Redesigning a minibinder against an HTH arsR-type domain-containing protein

The target is an HTH arsR-type domain-containing protein.

Target sequence: MSTARSTARDFRKRQQNWTLRGVGEIVRIGTPEQFEAPAHPLRQRLLFVLGREPATTSGLAVALMAAKESIGHHLKVLRAAGLVRVVETGQVRGGTEQHYQRTFRRTAFAAPEAEHTSAMFGAVAEEVVQDPTAMVTLRHLRLTPDAAGELGQALRALIADAAGAGGAGGDESVHGVLVTVYRQS

Starting binder: SEKEEDLKFLRAVKRFKKSVKFVAEDTRELDPSEDREELLELLNEVIGIVDEMIDILERGERPNYRKLIPKLEDAYNVYIDVQDEAFDRLLR

Predicted structure:
């Protein structure tokens, strides 16, 4: 284990807490597009420059000694992946020029199963917002691991019973049922 | 399926490794400094963790994601922190 890594981690954790303000500090890296977005040396340099201050394409081209068109292309790739955003529009001679900023201070890498789960939750959320009668609740409970497991099994059994009761009437429609029991990190 | 998800992950981390290797090469071109050496150590650690996962996946086996993903996150996030701290010094 590197001595430099251990020391830097302790120092940086404290500094990061007061330096980065606001929400959105962590970005998830799970899709191929998100993994590919930092997969270029110039895009890595862009992310580090944009982690300091918002900057324009022109400013980045000067700072990185690269063609403005090239910077623009790479910013599109980063923005599509959610790694940068436009935070204000500056006025420059000849037009309005956007300012970009890095969206994150830290990354969270998705294991294969986590990416599938994330996509499912996203799809369900889109459907839920379209149904004003949808039941949505979130409760935070203090449970032992065993109690959480028992709760999950009980919920699984309840859903299975509901599925077996279907077909009794002629006015049925498809209902989505999503239940999750998880440990808050 | 687990195999399909593992193959998607394999392709993604191979591309990620290539990016980290490019960054390491850029870092090696910097003037000698304590910052440069610290960054290279962190980048090599990241590459090593990714290589372990790639080697396992290429054998048709499943990596211990519960162990290796947190190690990768920790190493890469420390690298980001150190690079952010050192950025202005490295521009000189």
């Amino acid at each position: 284990m590197s001595t430099a890594r251990s020391t830097a981690r302790d120092f940086r954790k404290r500094q990061q807490n007061w330096t980065l303000r606001g929400v959105g500090e962590i970005v998830r890296i799970g899709t191929p597009e998100q993994f590919e977005a930092p997969a270029h040396p110039l895009r890595q340099r862009l992310l580090f420059v944009l982690g300091r201050e918002p900057a324009t394409t022109s400013g980045l081209a000067v700072a990185l000694m690269a063609a403005k068109e090239s910077i623009g292309h790479h910013l599109k790739v980063l923005r599509a992946a959610g790694l940068v955003r436009v935070v204000e529009t500056g006025q420059v001679r000849g037009g309005t020029e956007q300012h970009y900023q890095r969206t994150f201070r830290r990354t969270a890498f998705a294991a294969p199963e986590a990416e599938h789960t994330s996509a499912m939750f996203g799809a369900v959320a889109e459907e839920v917002v379209q149904d004003p009668t949808a039941m949505v609740t979130l409760r935070h409970l203090r449970l032992t691991p065993d109690a959480a497991g028992e709760l999950g099994q009980a919920l699984r059994a309840l859903i299975a019973d509901a599925a077996g009761a279907g077909g009794a009437g002629g006015d049925e429609s498809v209902h989505g049922v999503l239940v999750t029991v998880y440990r808050q990190s | 399926s687990e195999k399909e998800e593992d193959l998607k992950f394999l392709r993604a981390v191979k591309r990620f490794k290539k990016s980290v290797k490019f960054v390491a090469e850029d870092t090696r071109e910097l003037d000698p400094s304590e910052d440069r050496e610290e960054l290279l150590e962190l980048l090599n650690e990241v590459i090593g963790i990714v290589d372990e996962m790639i080697d396992i996946l290429e054998r048709g086996e499943r990596p211990n994601y519960r162990k290796l993903i947190p190690k990768l996150e920790d190493a890469y996030n420390v690298y980001i922190d150190v690079q952010d701290e050192a950025f202005d010094r490295l521009l000189r």

All structures and effects on binding described here are computed predictions rather than measurements.

Problem: In the binder's third helix, Tyr65 rests against target Ala111 and Pro112, while Asp74 has no lasting contact. What does Tyr65→His + Asp74→Tyr do?

Solution: Predicted binding is about the same, so the starting binder remains the best design so far. The pose changes, and neither new residue steadily touches the target, suggesting that Tyr65's contacts are dispensable.

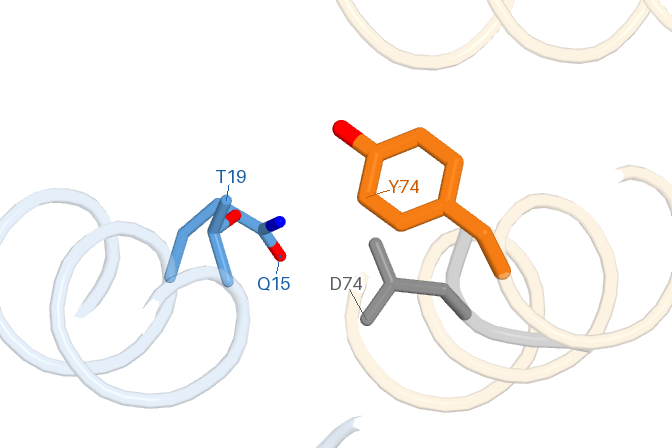
Asp74→Tyr near target Gln15 and Thr19, overlaid in the new pose, with the old side chain gray, the new orange and target residues blue. These views use one predicted model apiece and draw its polar contacts as dashes; the description keeps to bonds found in a majority of the models.

Problem: First-helix Arg15 forms a salt bridge with target Glu36; third-helix Ala75 has no regular partner. How does Arg15→Ala + Ala75→Leu fare?

Solution: It is expected to make little difference and is not kept. Ala15 still touches target Glu36, and Leu75 stays uninvolved. That salt bridge appears to be optional.

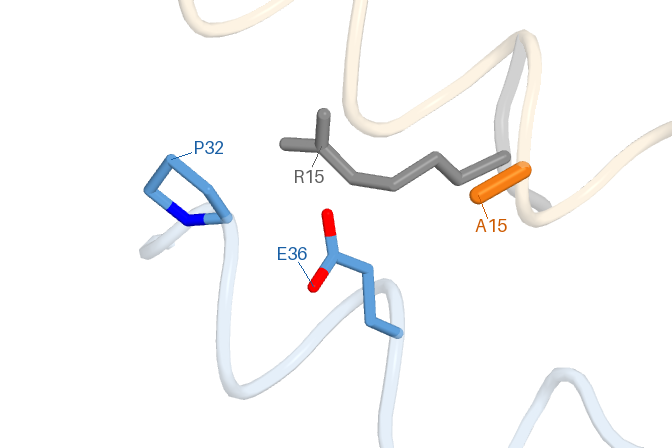
Arg15→Ala beside target Pro32 and Glu36.

Problem: First-helix Ala12 lies against target Phe35, and third-helix Asp88 pairs with target Arg52. What follows from Ala12→Glu + Asp88→Val?

Solution: A much weaker binder is expected, with no reliable pose. Placing a charge against an aromatic ring could be costly, as could removing the salt bridge.

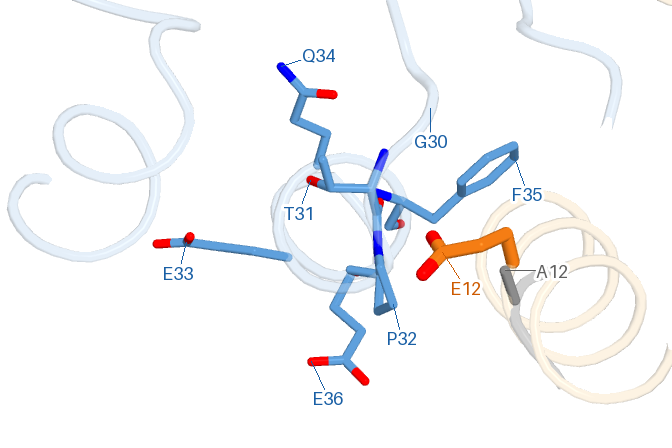
Ala12→Glu near target Pro32, Phe35 and Glu36, overlaid on the earlier pose.

Problem: In the first helix, Phe9 contacts target Phe35 and Pro112, and Arg15 pairs with target Glu36. What about Phe9→Val + Arg15→Asn?

Solution: This is expected to hurt badly, and the binder's placement becomes uncertain. Since alanine was tolerated at position 15, suspicion falls on valine, probably too small to replace the ring.

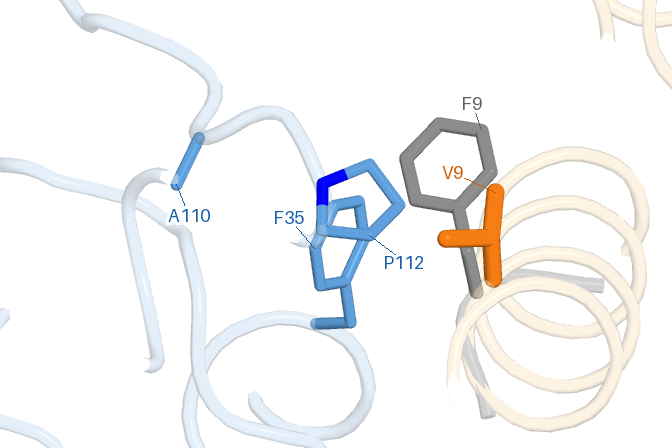
Phe9→Val with target Phe35 and Pro112, in the earlier pose.

Problem: First-helix Ser19 touches target Ala39. Third-helix Asn77 touches target Arg106 and hydrogen-bonds to target Thr107, including its backbone. What does Ser19→Thr + Asn77→Asp bring?

Solution: The variant is expected to be a far weaker binder and has no dependable pose. Aspartate lacks asparagine's hydrogen-bond donor, which the target strand may need; threonine's extra methyl might also crowd the target loop.

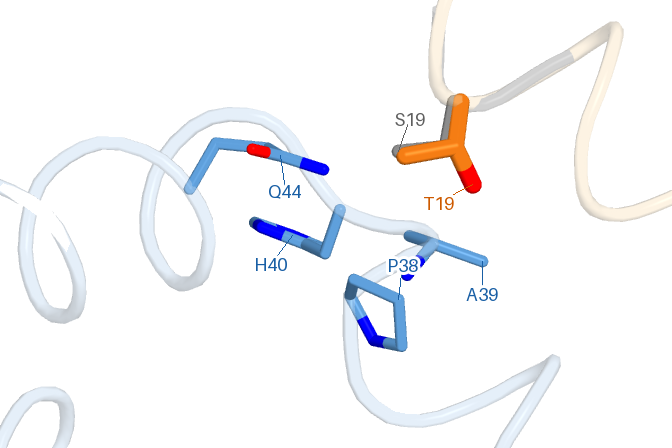
Ser19→Thr near target Ala39 and Gln44, in the earlier pose.

Problem: On the third helix, Leu72 meets target Phe109, and Asp81 grazes target Arg106. How does Leu72→Gln + Asp81→His compare?

Solution: Predicted binding falls sharply, leaving the new contacts uncertain. A polar amide probably suits the target's ring poorly, though losing an acid near arginine may contribute.

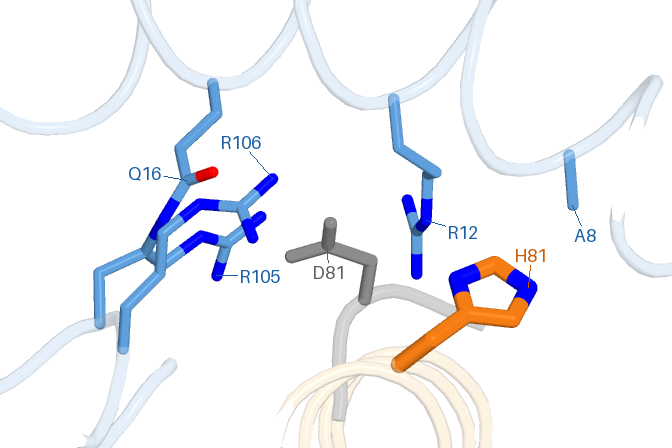
Asp81→His near target Arg12, Arg105 and Arg106, in the earlier pose.

Problem: Further along that helix, Val82 has no steady partner, while Asp84 bridges target Arg102 and Arg105. What happens with Val82→Tyr + Asp84→Glu?

Solution: It is expected to hurt. The pose shifts, Tyr82 finds no lasting contact, and Glu84 retains only the bridge to target Arg102. The shorter acid may fit the arginine pair better.

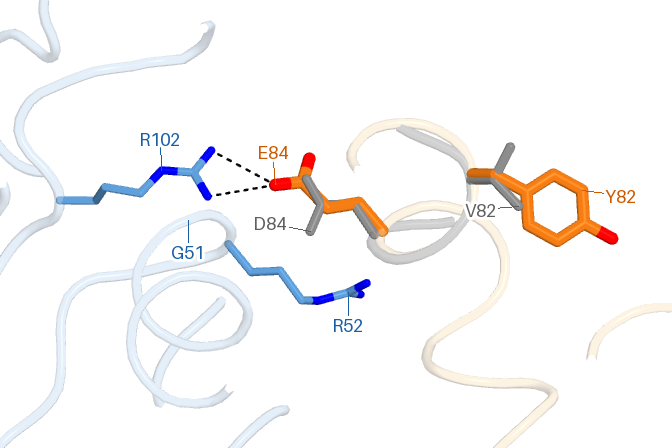
Val82→Tyr + Asp84→Glu with target Arg52 and Arg102, overlaid in the new pose.

Problem: One turn beyond Asp84 and its salt bridges, binder Phe87 lies against target Phe48, Val49 and Arg52. What comes of Asp84→Leu + Phe87→Met?

Solution: A far weaker binder is predicted. In a shifted pose, both new residues touch target Phe48, and Met87 also reaches target Arg45. This packing apparently cannot repay the lost bridges, aromatic ring and first-helix contacts.

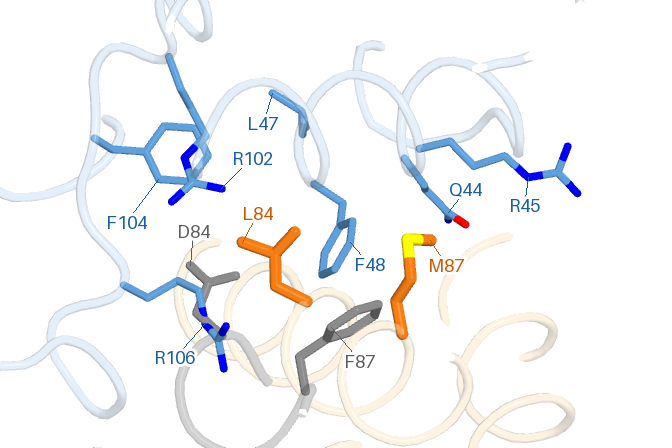
Asp84→Leu + Phe87→Met with target Arg45, Phe48 and Arg102, overlaid in the new pose.

Problem: Third-helix Leu72 contacts target Phe109, while Val78 only brushes target Ala8. Where does Leu72→Ile + Val78→Arg lead?

Solution: The pair is expected to hurt greatly, and no trustworthy pose emerges. Isoleucine branches nearer the backbone and may fit the ring less well, but the added arginine could equally be responsible.

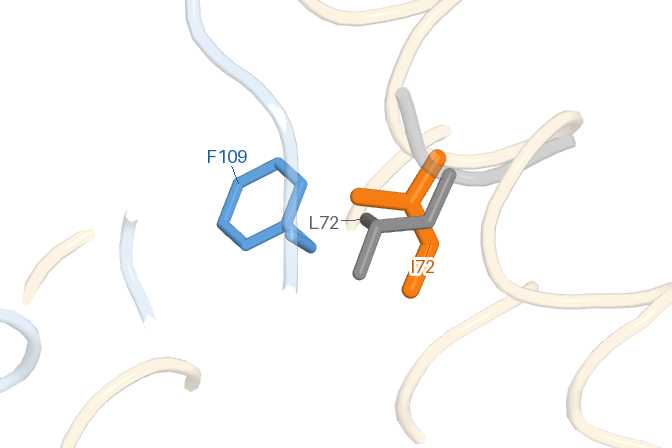
Leu72→Ile beside target Phe109, in the earlier pose.

Problem: At opposite ends of the third helix, Tyr65 touches target Ala111 and Pro112, and Phe87 covers the patch around target Phe48. What of Tyr65→Glu + Phe87→Leu?

Solution: Much weaker binding is expected, with the placement unresolved. Histidine was tolerated at position 65, so the likelier causes are the smaller residue at 87 or the new charge near target Glu113.

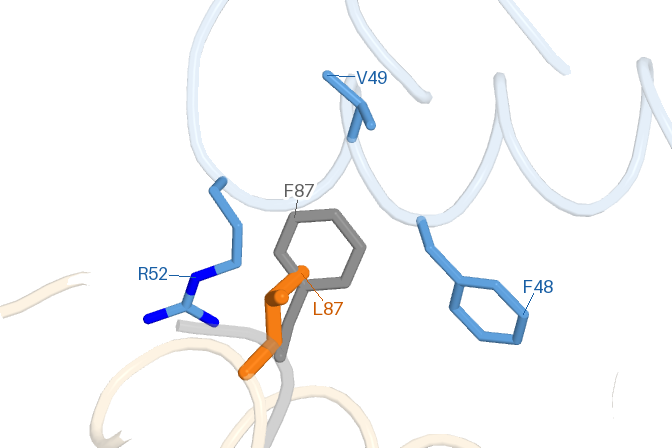
Phe87→Leu with target Phe48, Val49 and Arg52.

Problem: First-helix Ser19 and Val23 touch target Ala39 and Gln44, respectively. How does Ser19→Gln + Val23→Asn turn out?

Solution: It is expected to hurt severely, and the model cannot place the binder with confidence. Glutamine may be too long here, while asparagine gives up valine's nonpolar surface.

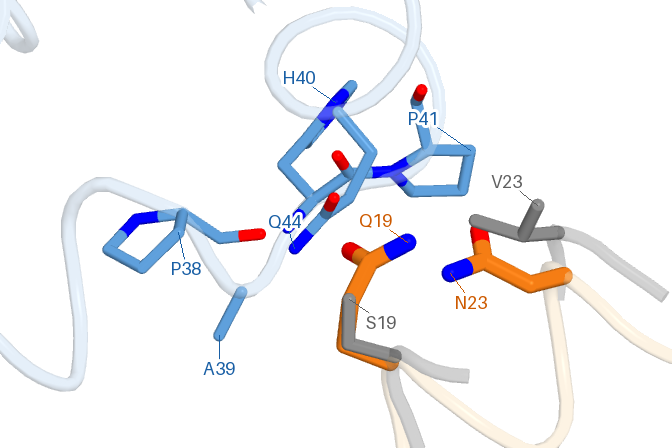
Ser19→Gln + Val23→Asn near target Ala39, Pro41 and Gln44.

Problem: Third-helix Asp74 lacks a steady contact, and Gln83 leans on target Phe48. What does Asp74→Arg + Gln83→Arg do?

Solution: This round gives a much weaker predicted binder without a reliable pose. Added positive charge plausibly clashes with the arginine-rich target surface facing this helix.

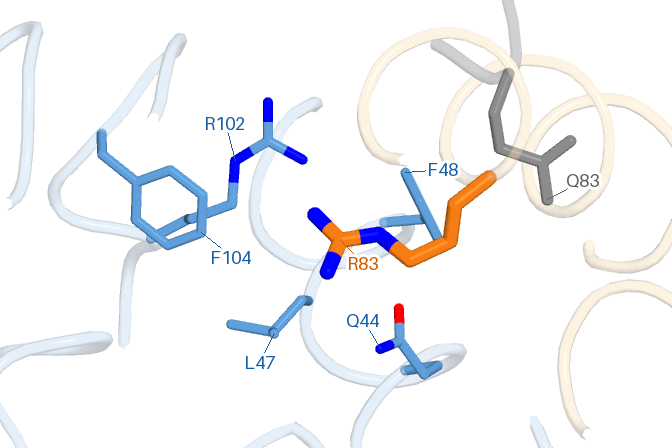
Gln83→Arg near target Phe48, Arg102 and Phe104, in the earlier pose.

Problem: First-helix Ala12 touches target Phe35. Third-helix Tyr76 hydrogen-bonds to target Gln44 and lies against target Thr107 and Phe109. What follows from Ala12→Met + Tyr76→Trp?

Solution: It is expected to be a stronger binder and becomes the best design so far, carrying both substitutions forward. Met12 reaches target Thr31, Pro32 and Phe35. Trp76 keeps the old packing partners and adds target Pro38, while binder Tyr79 takes over the hydrogen bond to target Gln44. Larger nonpolar side chains probably fill the interface better, though their shares cannot be separated.

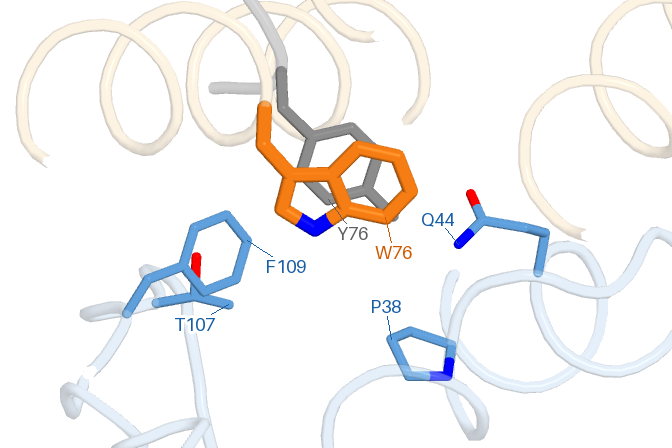
Tyr76→Trp among target Pro38, Gln44, Thr107 and Phe109.

Problem: In this design's first helix, Lys17 has no steady partner, and Asp26 touches target Pro41 and pairs with target Arg45. What about Lys17→Phe + Asp26→Glu?

Solution: The pair is expected to help, and both join the best design so far. The pose shifts, Phe17 meets target Phe109, and Glu26 preserves the salt bridge. Extra aromatic packing is a plausible reason, although the longer acid may also suit the new pose.

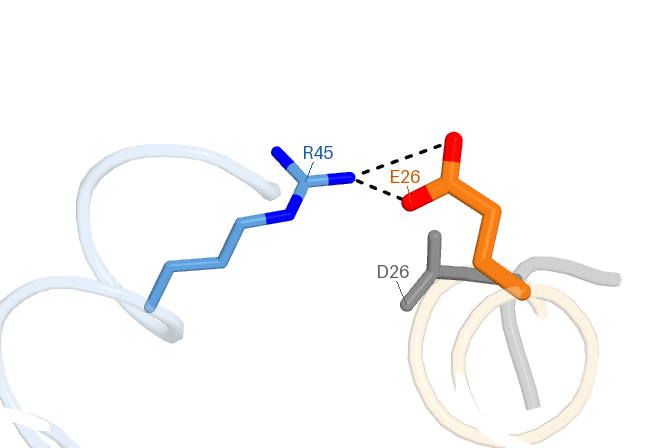
Asp26→Glu beside target Arg45, overlaid in the new pose.

Problem: Binder Phe9 contacts target Phe35 and Pro112, and Phe17 now contacts target Phe109. How does Phe9→Trp + Phe17→Lys fare?

Solution: It is expected to hurt greatly and is discarded. Trp9 keeps both partners in a shifted pose, but Lys17 makes no lasting contact, and binder Phe16 also loses target Phe109. Uncovering that ring may explain the drop.

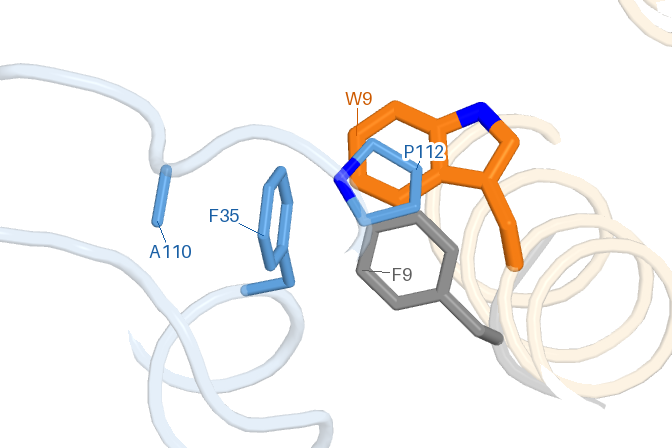
Phe9→Trp with target Phe35, Ala110 and Pro112.

Problem: Binder Phe9 and Met12 share target Phe35, with Met12 also touching target Pro32 and Glu36. What happens with Phe9→Trp + Met12→Ala?

Solution: No clear change in binding is expected, so Phe9 and Met12 stay. As the pose shifts, Trp9 adds target Pro32 and Ala111 and hydrogen-bonds to the backbone of target Gly30, while Ala12 loses target Phe35. Tryptophan can thus be accommodated, which points toward Lys17 in the previous round, unless Trp9 needs the room that Met12 vacates.

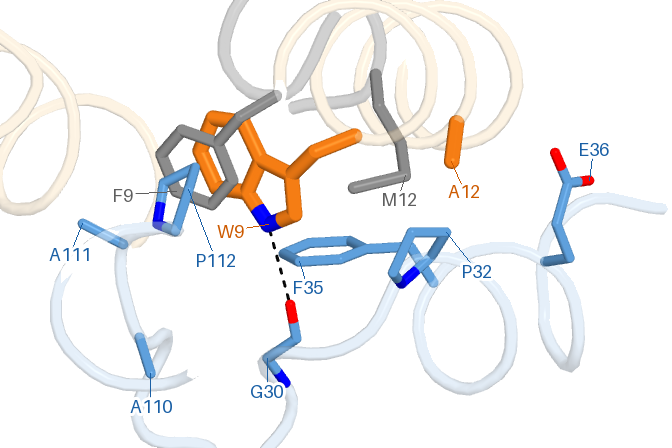
Phe9→Trp + Met12→Ala among target Gly30, Pro32, Phe35 and Pro112.

Problem: First-helix Val23 touches target Pro41 and Gln44; third-helix Tyr79 hydrogen-bonds to that glutamine and contacts target Phe48. What does Val23→Ile + Tyr79→Leu bring?

Solution: The result is expected to be a far weaker binder, its pose uncertain. Leucine cannot supply the hydrogen bond, and isoleucine may overfill a snug site.

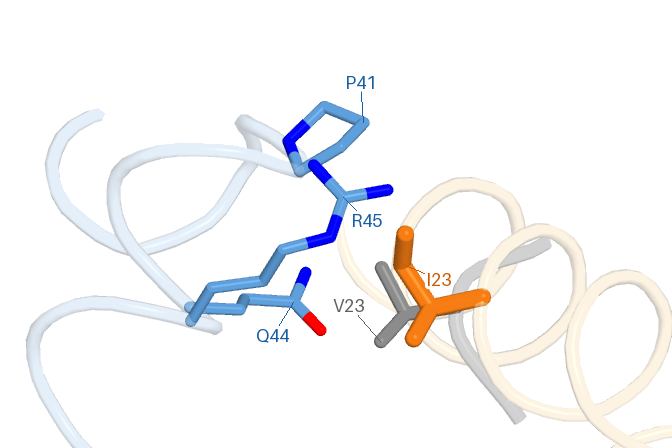
Val23→Ile near target Pro41, Gln44 and Arg45, in the earlier pose.

Problem: Binder Phe9 meets target Phe35 and Pro112. Near the binder's end, Leu91 touches target Val49 and Arg52, its backbone hydrogen-bonding to the latter. What comes of Phe9→Leu + Leu91→Tyr?

Solution: These substitutions are expected to hurt considerably. Leu9 loses target Pro112, Tyr91 keeps target Arg52 but loses Val49, and binder Phe16 parts from target Phe35. Thinner nonpolar packing at both ends probably accounts for the large drop.

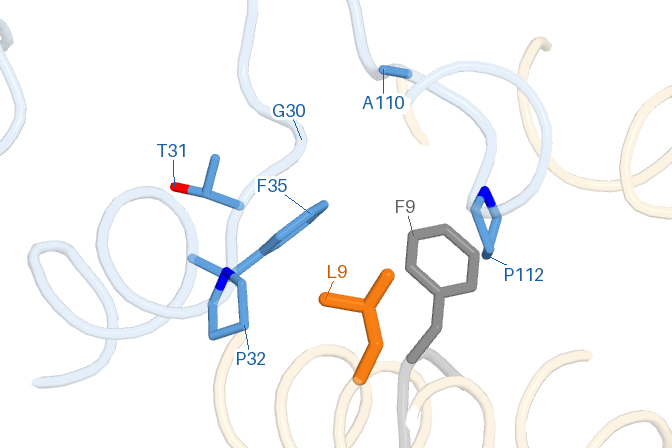
Phe9→Leu with target Pro32, Phe35 and Pro112.

The best design overall carries Ala12→Met + Lys17→Phe + Asp26→Glu + Tyr76→Trp and is expected to be a far stronger binder than the start.

Final binder: SEKEEDLKFLRMVKRFFKSVKFVAEETRELDPSEDREELLELLNEVIGIVDEMIDILERGERPNYRKLIPKLEDAWNVYIDVQDEAFDRLLR

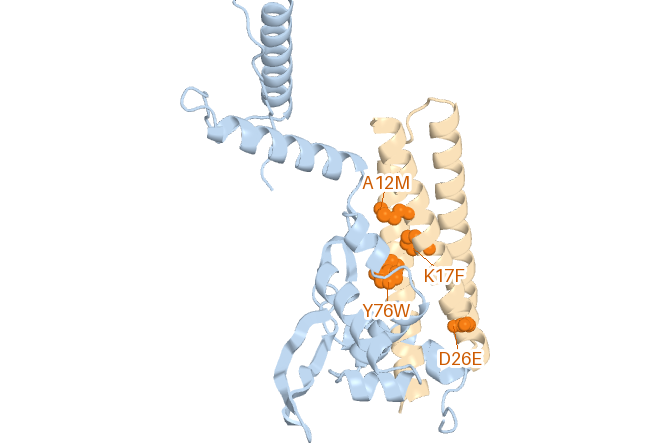
The whole final complex, with the target pale blue, the binder pale orange and the substituted side chains as orange spheres.

What does this target want from a binder? Substitutions came in pairs, so lessons about single positions are inferences. The predictions favor generous nonpolar coverage of target Phe35 and Phe109: an aromatic ring at binder position 9, phenylalanines at 16 and 17, leucine at 72, and methionine at 12 together with tryptophan at 76. Around target Phe48 and Val49, they favor retaining binder Tyr79, Gln83, Phe87 and Leu91.

Between these patches, they favor compact binder residues such as Ser19 and Val23, with hydrogen bonds from Asn77 to the backbone of target Thr107 and from Tyr79 to target Gln44. Acids suit the target's arginines: binder Glu26 faces Arg45, Asp84 faces Arg102 and Arg105, and Asp88 faces Arg52. The predictions argue against shrinking the rings at binder positions 9 and 87, putting polar groups at 12 or 72, enlarging 19 and 23, replacing Asp84, or adding positive charge along the third helix.